# Shaping a nanobody against a DUF86 protein

The target is a DUF86 domain-containing protein from Candidatus Uhrbacteria, possibly just one domain of it: MASKSDDLYIEHILEASDQIIHYVDGLDWQDFIQDRKTHDACIRQIEIIGEAAKRLSNNCTNAVDLPWKEITGTRDFLIHNYAEVDLRSLWTTIQEDIPVLKERLNNFLIGKTYL

The starting binder is a 115-residue nanobody: EVQLVESGGGLVQAGESLRLSCAASGSISNIRAMGWYRQPPGKQREGVAAIFNSGVTVYAESVKGRFAISKANAKNTVYLQMNSLRPEDTAVYYCKVVTEAGDYWGQGTQVTVSS

Experiments play no part here, so every structure and binding effect is a computational prediction. Residues are numbered sequentially along each chain, without an antibody numbering scheme.

The site on the target includes Lys4, Asp7, Glu11, Leu14 and Glu15 near the N-terminus, and Asn106, Leu109 and Ile110 near the C-terminus, all in helices. A loop running from Lys112 to Leu115 completes it. Each step makes one or two replacements in the parent sequence, meaning the best design so far, and is judged against that parent.

## CDR2 and the target's helices

Step 1 combines Val56Thr and Val58Pro, and predicted binding drops sharply. Both valines belong to the binder's CDR2. In the parent, Val56 rests against the target's Glu11, Leu14 and Glu15, and Val58 against its Asn106, Leu109 and Ile110. The variant has no reliable pose. Threonine adds polarity beside a leucine, and proline restricts the backbone, so either could be responsible.

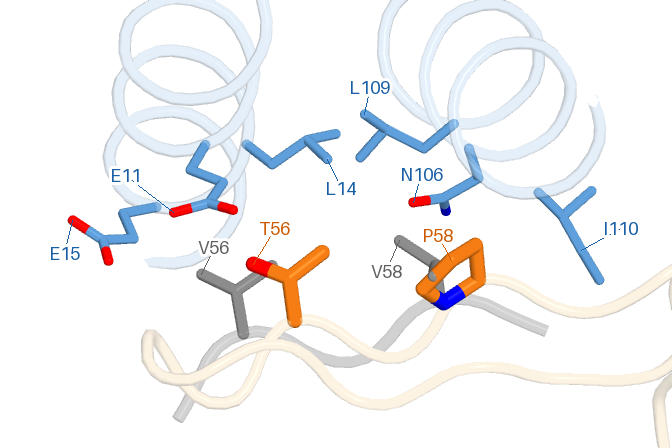
Val56Thr and Val58Pro near the target's Glu11, Leu14, Leu109 and Ile110, with old side chains in gray, new ones in orange and target residues in blue. Throughout, dashed lines are the polar contacts of just the one model drawn; the text goes by what most predictions agree on, which may be fewer bonds.

In step 2, Val58Glu with Thr99Arg greatly lowers computed affinity from the parent's baseline. No dependable complex emerges. Glutamate would bring a charge to the target's greasy Leu109 and Ile110, while arginine replaces a CDR3 threonine that only grazes the target's positively charged Lys4. Both look unfavorable, but their effects cannot be separated.

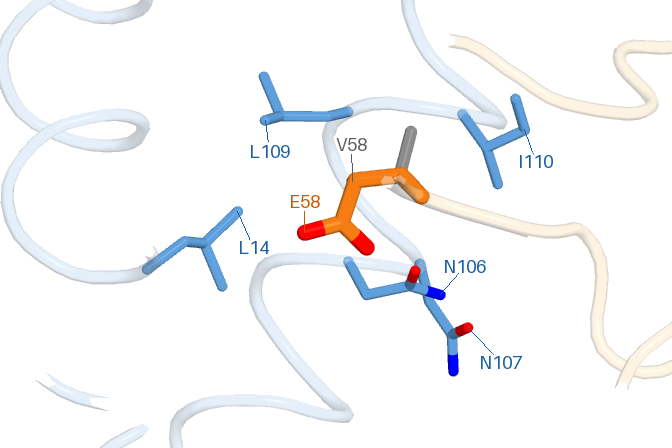
Val58Glu, laid onto the parent's pose, near the target's Leu14, Asn106, Leu109 and Ile110.

For step 3, Val58Ile, the prediction is essentially unchanged binding. Isoleucine meets the same target residues as valine: Asn106, Leu109 and Ile110. Both side chains are hydrophobic and branch close to the backbone, and the extra carbon seems to fit without adding anything. The parent keeps its valine.

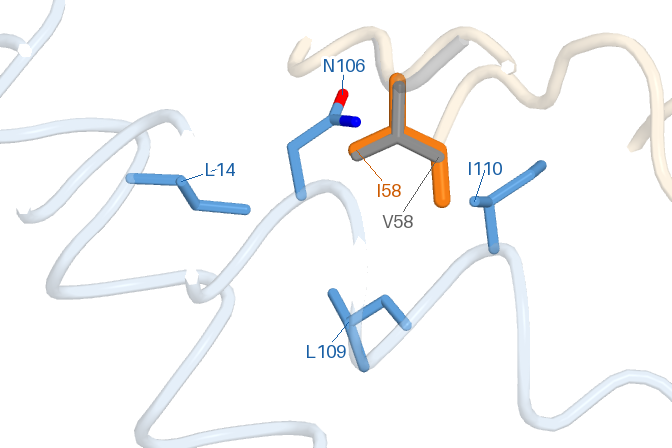
Val58Ile beside the target's Leu14, Asn106, Leu109 and Ile110.

Step 4's replacement, Ser54Gly, compromises modelled affinity. Ser54, in CDR2, hydrogen bonds to the target's Glu11, whereas glycine makes no lasting contact. The salt bridge between the binder's Arg32 and that same glutamate disappears too. The small hydroxyl may therefore help hold its surroundings in place, though glycine's flexibility could also matter.

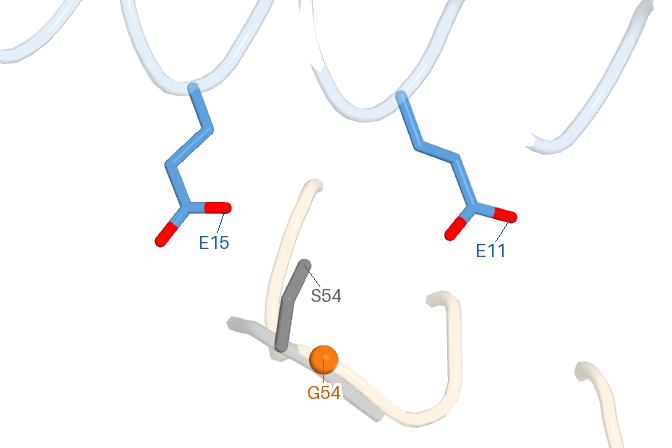
Ser54Gly near the target's Glu11 and Glu15.

According to the prediction for step 5, Val58Arg makes the binder much worse at holding the target. Valine's fit against the target's Asn106, Leu109 and Ile110 gives way to an uncertain pose. This time position 58 changes alone, and the likely lesson is that a long, charged side chain suits this hydrophobic patch poorly.

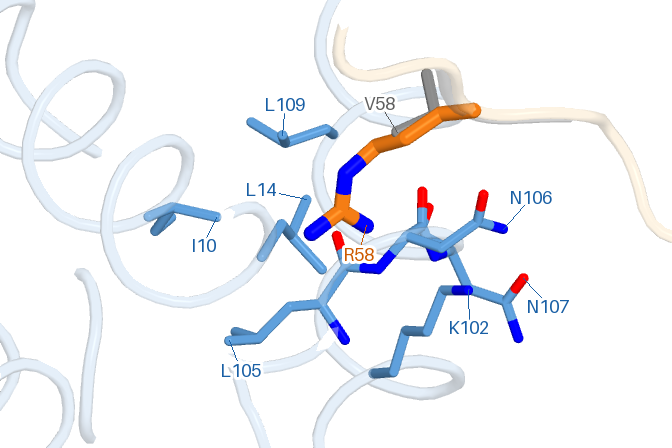
Val58Arg, laid onto the parent's pose, among target residues including Leu14, Lys102, Asn106 and Leu109.

With Arg32Lys and Val58Ala in step 6, the binder is expected to bind far more loosely. It cannot be placed with confidence. Lysine keeps the charge of Arg32, the CDR1 residue paired with the target's Glu11, but changes its reach and geometry. Alanine would cover less of the target's Leu109 and Ile110 than valine does. Neither can be blamed individually.

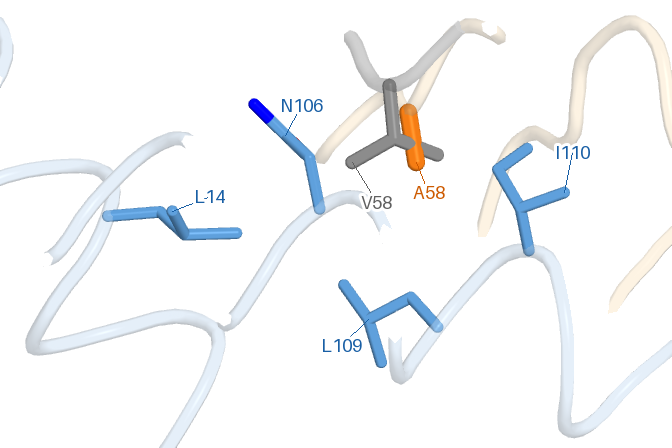
Val58Ala near the target's Leu14, Asn106, Leu109 and Ile110.

## The surface around the target's Glu11

Given Phe52Leu and Asn53Leu in step 7, computed binding falls steeply. In the parent's CDR2, Phe52 lies against the target's Glu11 and Leu109, bridging two helices, while Asn53 only brushes Glu11. With both turned to leucine, the aromatic ring and a polar group are gone, and no convincing pose remains.

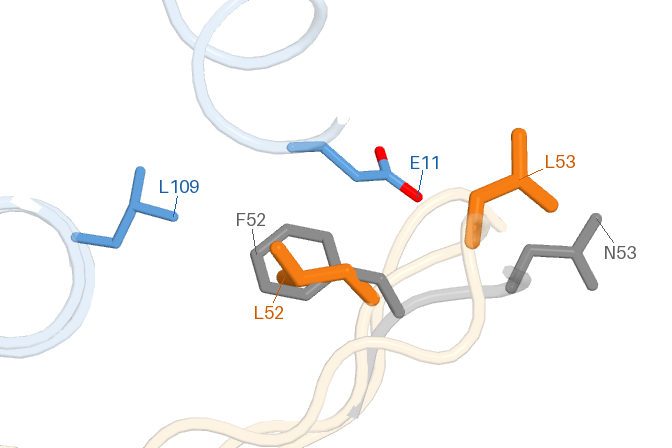
Phe52Leu and Asn53Leu, laid onto the parent's pose, near the target's Glu11 and Leu109.

Step 8 tries Phe52Leu alone, which lowers predicted affinity far below the parent's. Again the pose is unresolved, so losing the ring is damaging even with Asn53 intact. Hydrophobicity apparently is not enough here. Phenylalanine's broad, flat face probably spans the target's Glu11 and Leu109 in a way that leucine cannot.

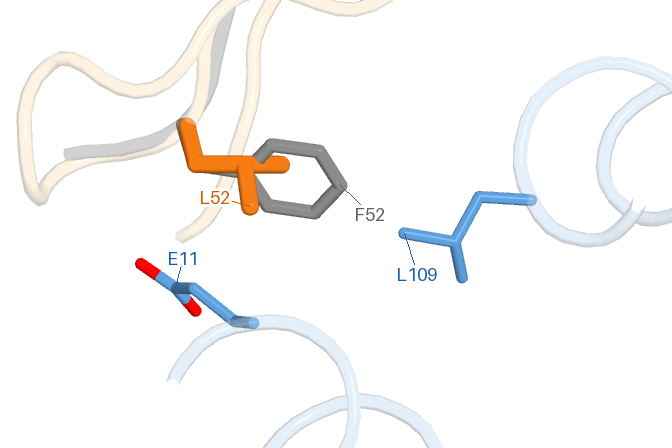
Phe52Leu, laid onto the parent's pose, near the target's Glu11 and Leu109.

The call for step 9, Ser54Asn, is greatly weakened binding in the model. Asparagine can donate hydrogen bonds, so in principle it could inherit serine's link to the target's Glu11. Yet no trustworthy complex forms, suggesting that the size and placement of the donor matter.

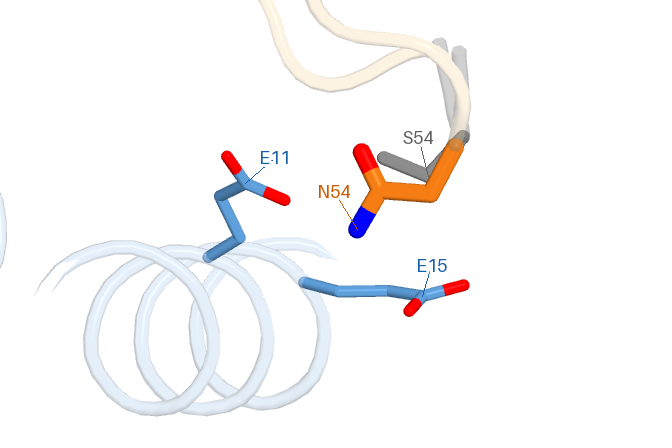
Ser54Asn beside the target's Glu11 and Glu15.

Ser54Glu, in step 10, severely compromises expected affinity. It exchanges the hydroxyl that bonds to the target's Glu11 for a longer, negative side chain, and the pose becomes uncertain. Repulsion from the target's Glu11 and Glu15 is plausible, although neutral asparagine's result suggests that size could be enough.

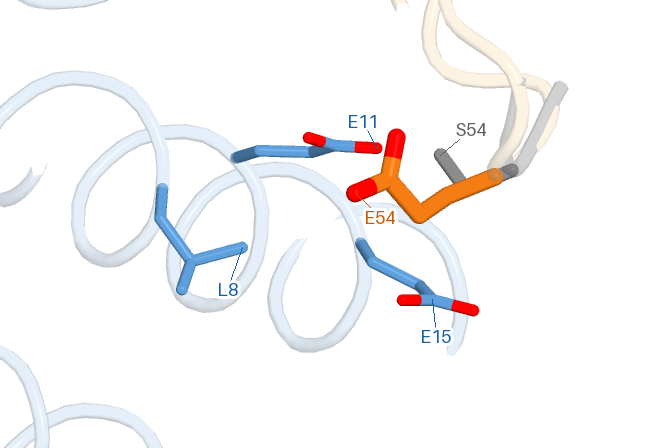
Ser54Glu, laid onto the parent's pose, near the target's Leu8, Glu11 and Glu15.

## Polar contacts across the three CDRs

In step 11, Arg32Val with Lys96Leu is predicted to leave the binder much less able to hold the target. The parent's Arg32 forms a salt bridge with the target's Glu11, and Lys96 in CDR3 hydrogen bonds to the backbone of the target's Thr113. Neither hydrophobic side chain can supply those bonds, and the variant lacks a credible pose. This does not show that either residue is indispensable by itself.

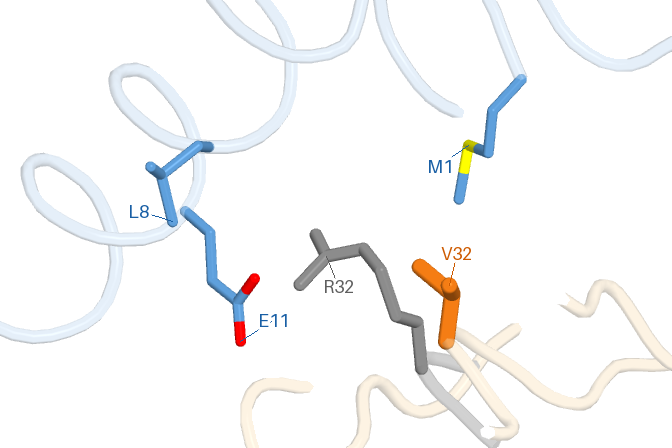
Arg32Val near the target's Met1, Leu8 and Glu11.

Once Arg32Lys and Ser54Asp are introduced in step 12, the modelled binder grips far more loosely. Both original residues bond to the target's Glu11, and the variant finds no settled position. Aspartate puts a negative charge where a donor was, which fits the other results at position 54, but lysine's share is unknown.

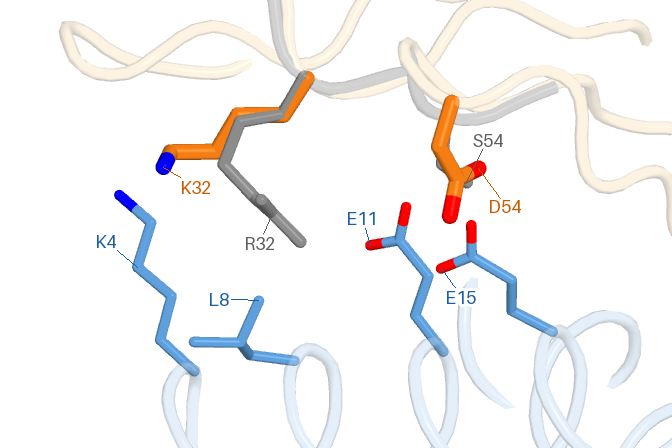
Arg32Lys and Ser54Asp, laid onto the parent's pose, near the target's Lys4, Leu8, Glu11 and Glu15.

With Thr99Trp in step 13, predicted binding drops. The CDR3 threonine makes only glancing contact with the target's Lys4, and tryptophan keeps no consistent contact at all. Its large ring thus buys no new packing, though these contacts do little to explain the decline.

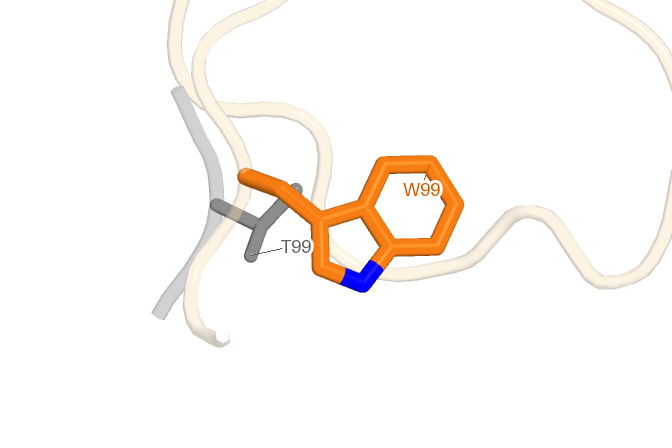
Thr99Trp, with no target residue close enough to be drawn.

Measured against the parent in the computation, step 14's Ser54His lowers predicted affinity sharply. A bulky ring replaces the hydroxyl bonded to the target's Glu11, and the complex cannot be modelled reliably. Neutral, acidic and aromatic side chains larger than serine have all fared badly here, pointing to limited room.

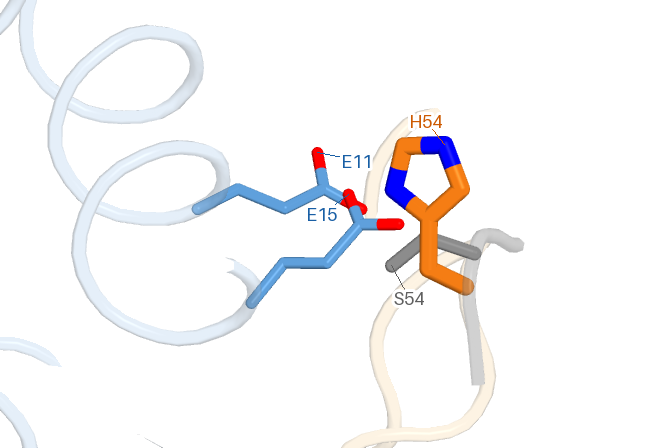
Ser54His beside the target's Glu11 and Glu15.

For step 15, Ser54Asn plus Val56Leu, the forecast is much weaker binding. There is no clear pose to show whether leucine preserves valine's contacts with the target's Glu11, Leu14 and Glu15. Since Ser54Asn alone also causes a large loss, we learn only that leucine does not rescue it.

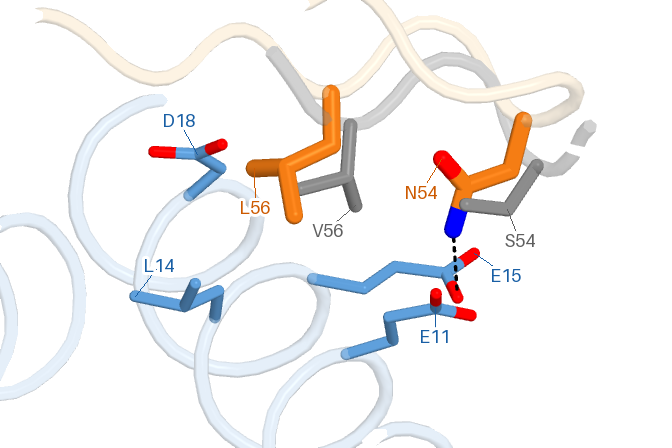
Ser54Asn and Val56Leu near the target's Glu11, Leu14, Glu15 and Asp18.

## CDR1, CDR3 and the ends of the target chain

Step 16 pairs Arg32Met with Val98Asp, boosting predicted affinity. Methionine gives up arginine's salt bridge to the target's Glu11 and settles against the target's Lys4 instead. In CDR3, Val98 has no stable contact, while Asp98 just reaches Lys4. Elsewhere, the binder's Asp103 gains a salt bridge to Lys4, and Ser54 adds a backbone hydrogen bond to Glu11. The binder's Glu61 also no longer sits close to the target's like-charged Glu103.

Removing a positive charge and adding a negative one may make this region more welcoming to the target's lysine. Neither replacement can take sole credit, but the Arg32 salt bridge is evidently dispensable in this setting. Both are carried into the new parent sequence.

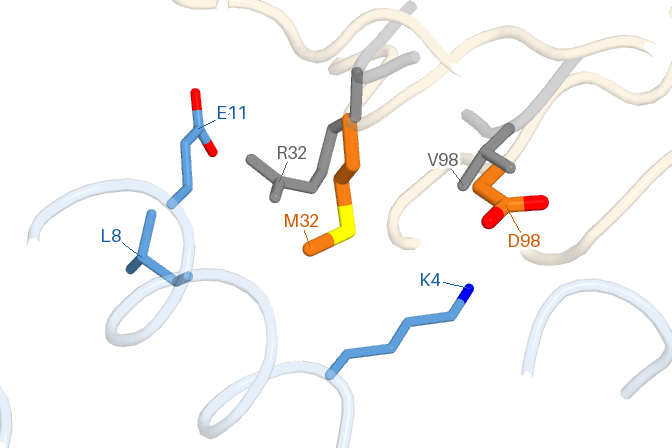
Arg32Met and Val98Asp near the target's Lys4, Leu8 and Glu11.

According to the prediction, Asp98Glu in step 17 makes the binder no better or worse at holding the target. Where aspartate skims the target's Lys4, the longer glutamate comes near its Asp7, and the binder's Glu61 again approaches the target's Glu103. These like-charge pairings carry no clear cost, perhaps because they are exposed to solvent. Asp98 stays.

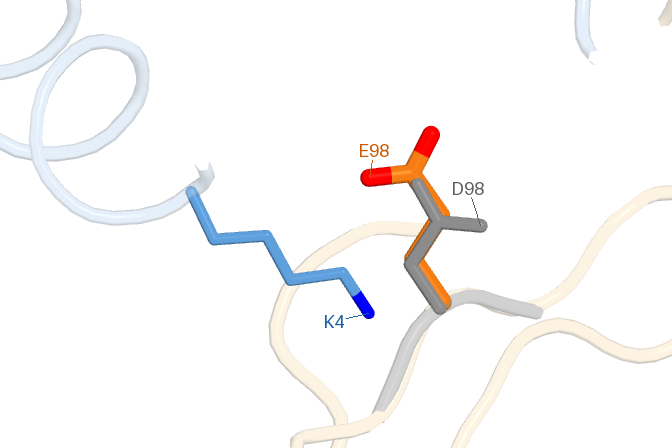
Asp98Glu near the target's Lys4.

With Ala33Lys in step 18, the binder is expected to bind more tightly. Alanine at this CDR1 position has no persistent contact, but lysine reaches the target's Asp7 and forms a salt bridge. The binder's Phe52 now also rests against Asp7. The gain probably comes from giving that acidic residue a complementary partner, and Lys33 joins the parent sequence.

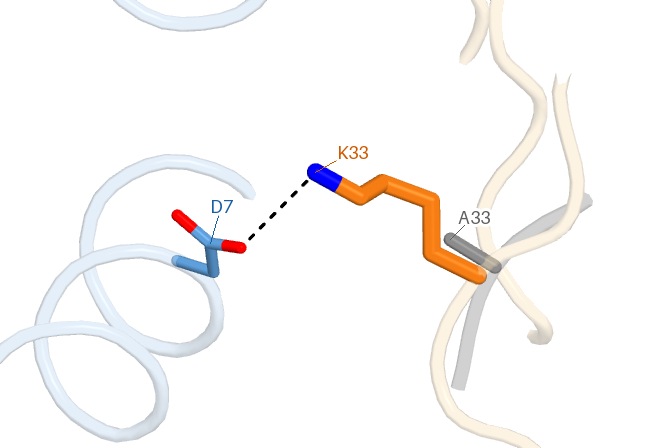
Ala33Lys beside the target's Asp7.

Given Tyr59Asp and Lys96Arg in step 19, computed binding rises. Position 59 in CDR2 keeps its hydrogen bond to the target's Asn106, which uses the backbone and so survives the side-chain change. In CDR3, Lys96 by now only grazes the target's Thr113, whereas Arg96 lies against its Tyr114. The binder's framework residues Tyr37 and Trp105 also gain contact with Tyr114, while its Arg45 loses it.

Arginine's flat tip is well suited to an aromatic ring, so better seating of Tyr114 is a reasonable explanation. The replacements are not tried separately, however, and both are kept.

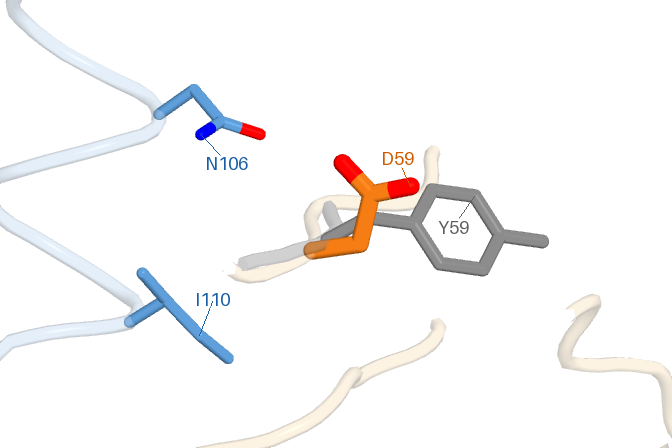
Tyr59Asp near the target's Asn106 and Ile110.

## What this target asks of a binder

The best design carries Arg32Met, Ala33Lys, Tyr59Asp, Lys96Arg and Val98Asp. It is predicted to bind far better than the starting nanobody, with a confidently modelled interface.

Its sequence is: EVQLVESGGGLVQAGESLRLSCAASGSISNIMKMGWYRQPPGKQREGVAAIFNSGVTVDAESVKGRFAISKANAKNTVYLQMNSLRPEDTAVYYCRVDTEAGDYWGQGTQVTVSS

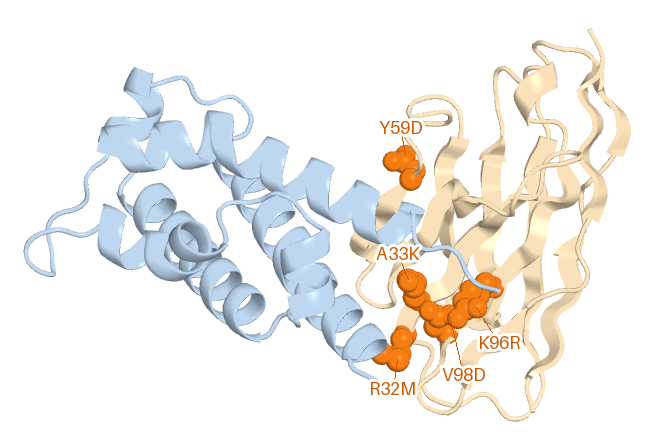
The whole final complex, with the target in pale blue, the binder in pale orange and side chains that differ from the start as orange spheres.

At the center, the predictions favor keeping the binder's original CDR2 contacts. Phe52 supplies an aromatic face against the target's Asp7, Glu11 and Leu109, and Ser54 a small hydrogen-bond donor for Glu11. Position 58 suits valine or isoleucine against the target's Leu109 and Ile110. Val56 covers the target's Leu14, though it is never varied alone.

Around that core, they favor matching the target's charges and enclosing its Tyr114. The binder's Lys33 pairs with the target's Asp7 and, in the final model, hydrogen bonds to Tyr114, which also meets the binder's Tyr37, Arg96 and Trp105. The target's Lys4 is held by the binder's Met32, Asp103 and Thr99 backbone. An acidic residue at binder position 98 is tolerated despite lying near Asp7.

The predictions argue against shrinking Phe52 to leucine, enlarging or removing the Ser54 side chain, putting a charge such as arginine at position 58, and placing tryptophan at position 99.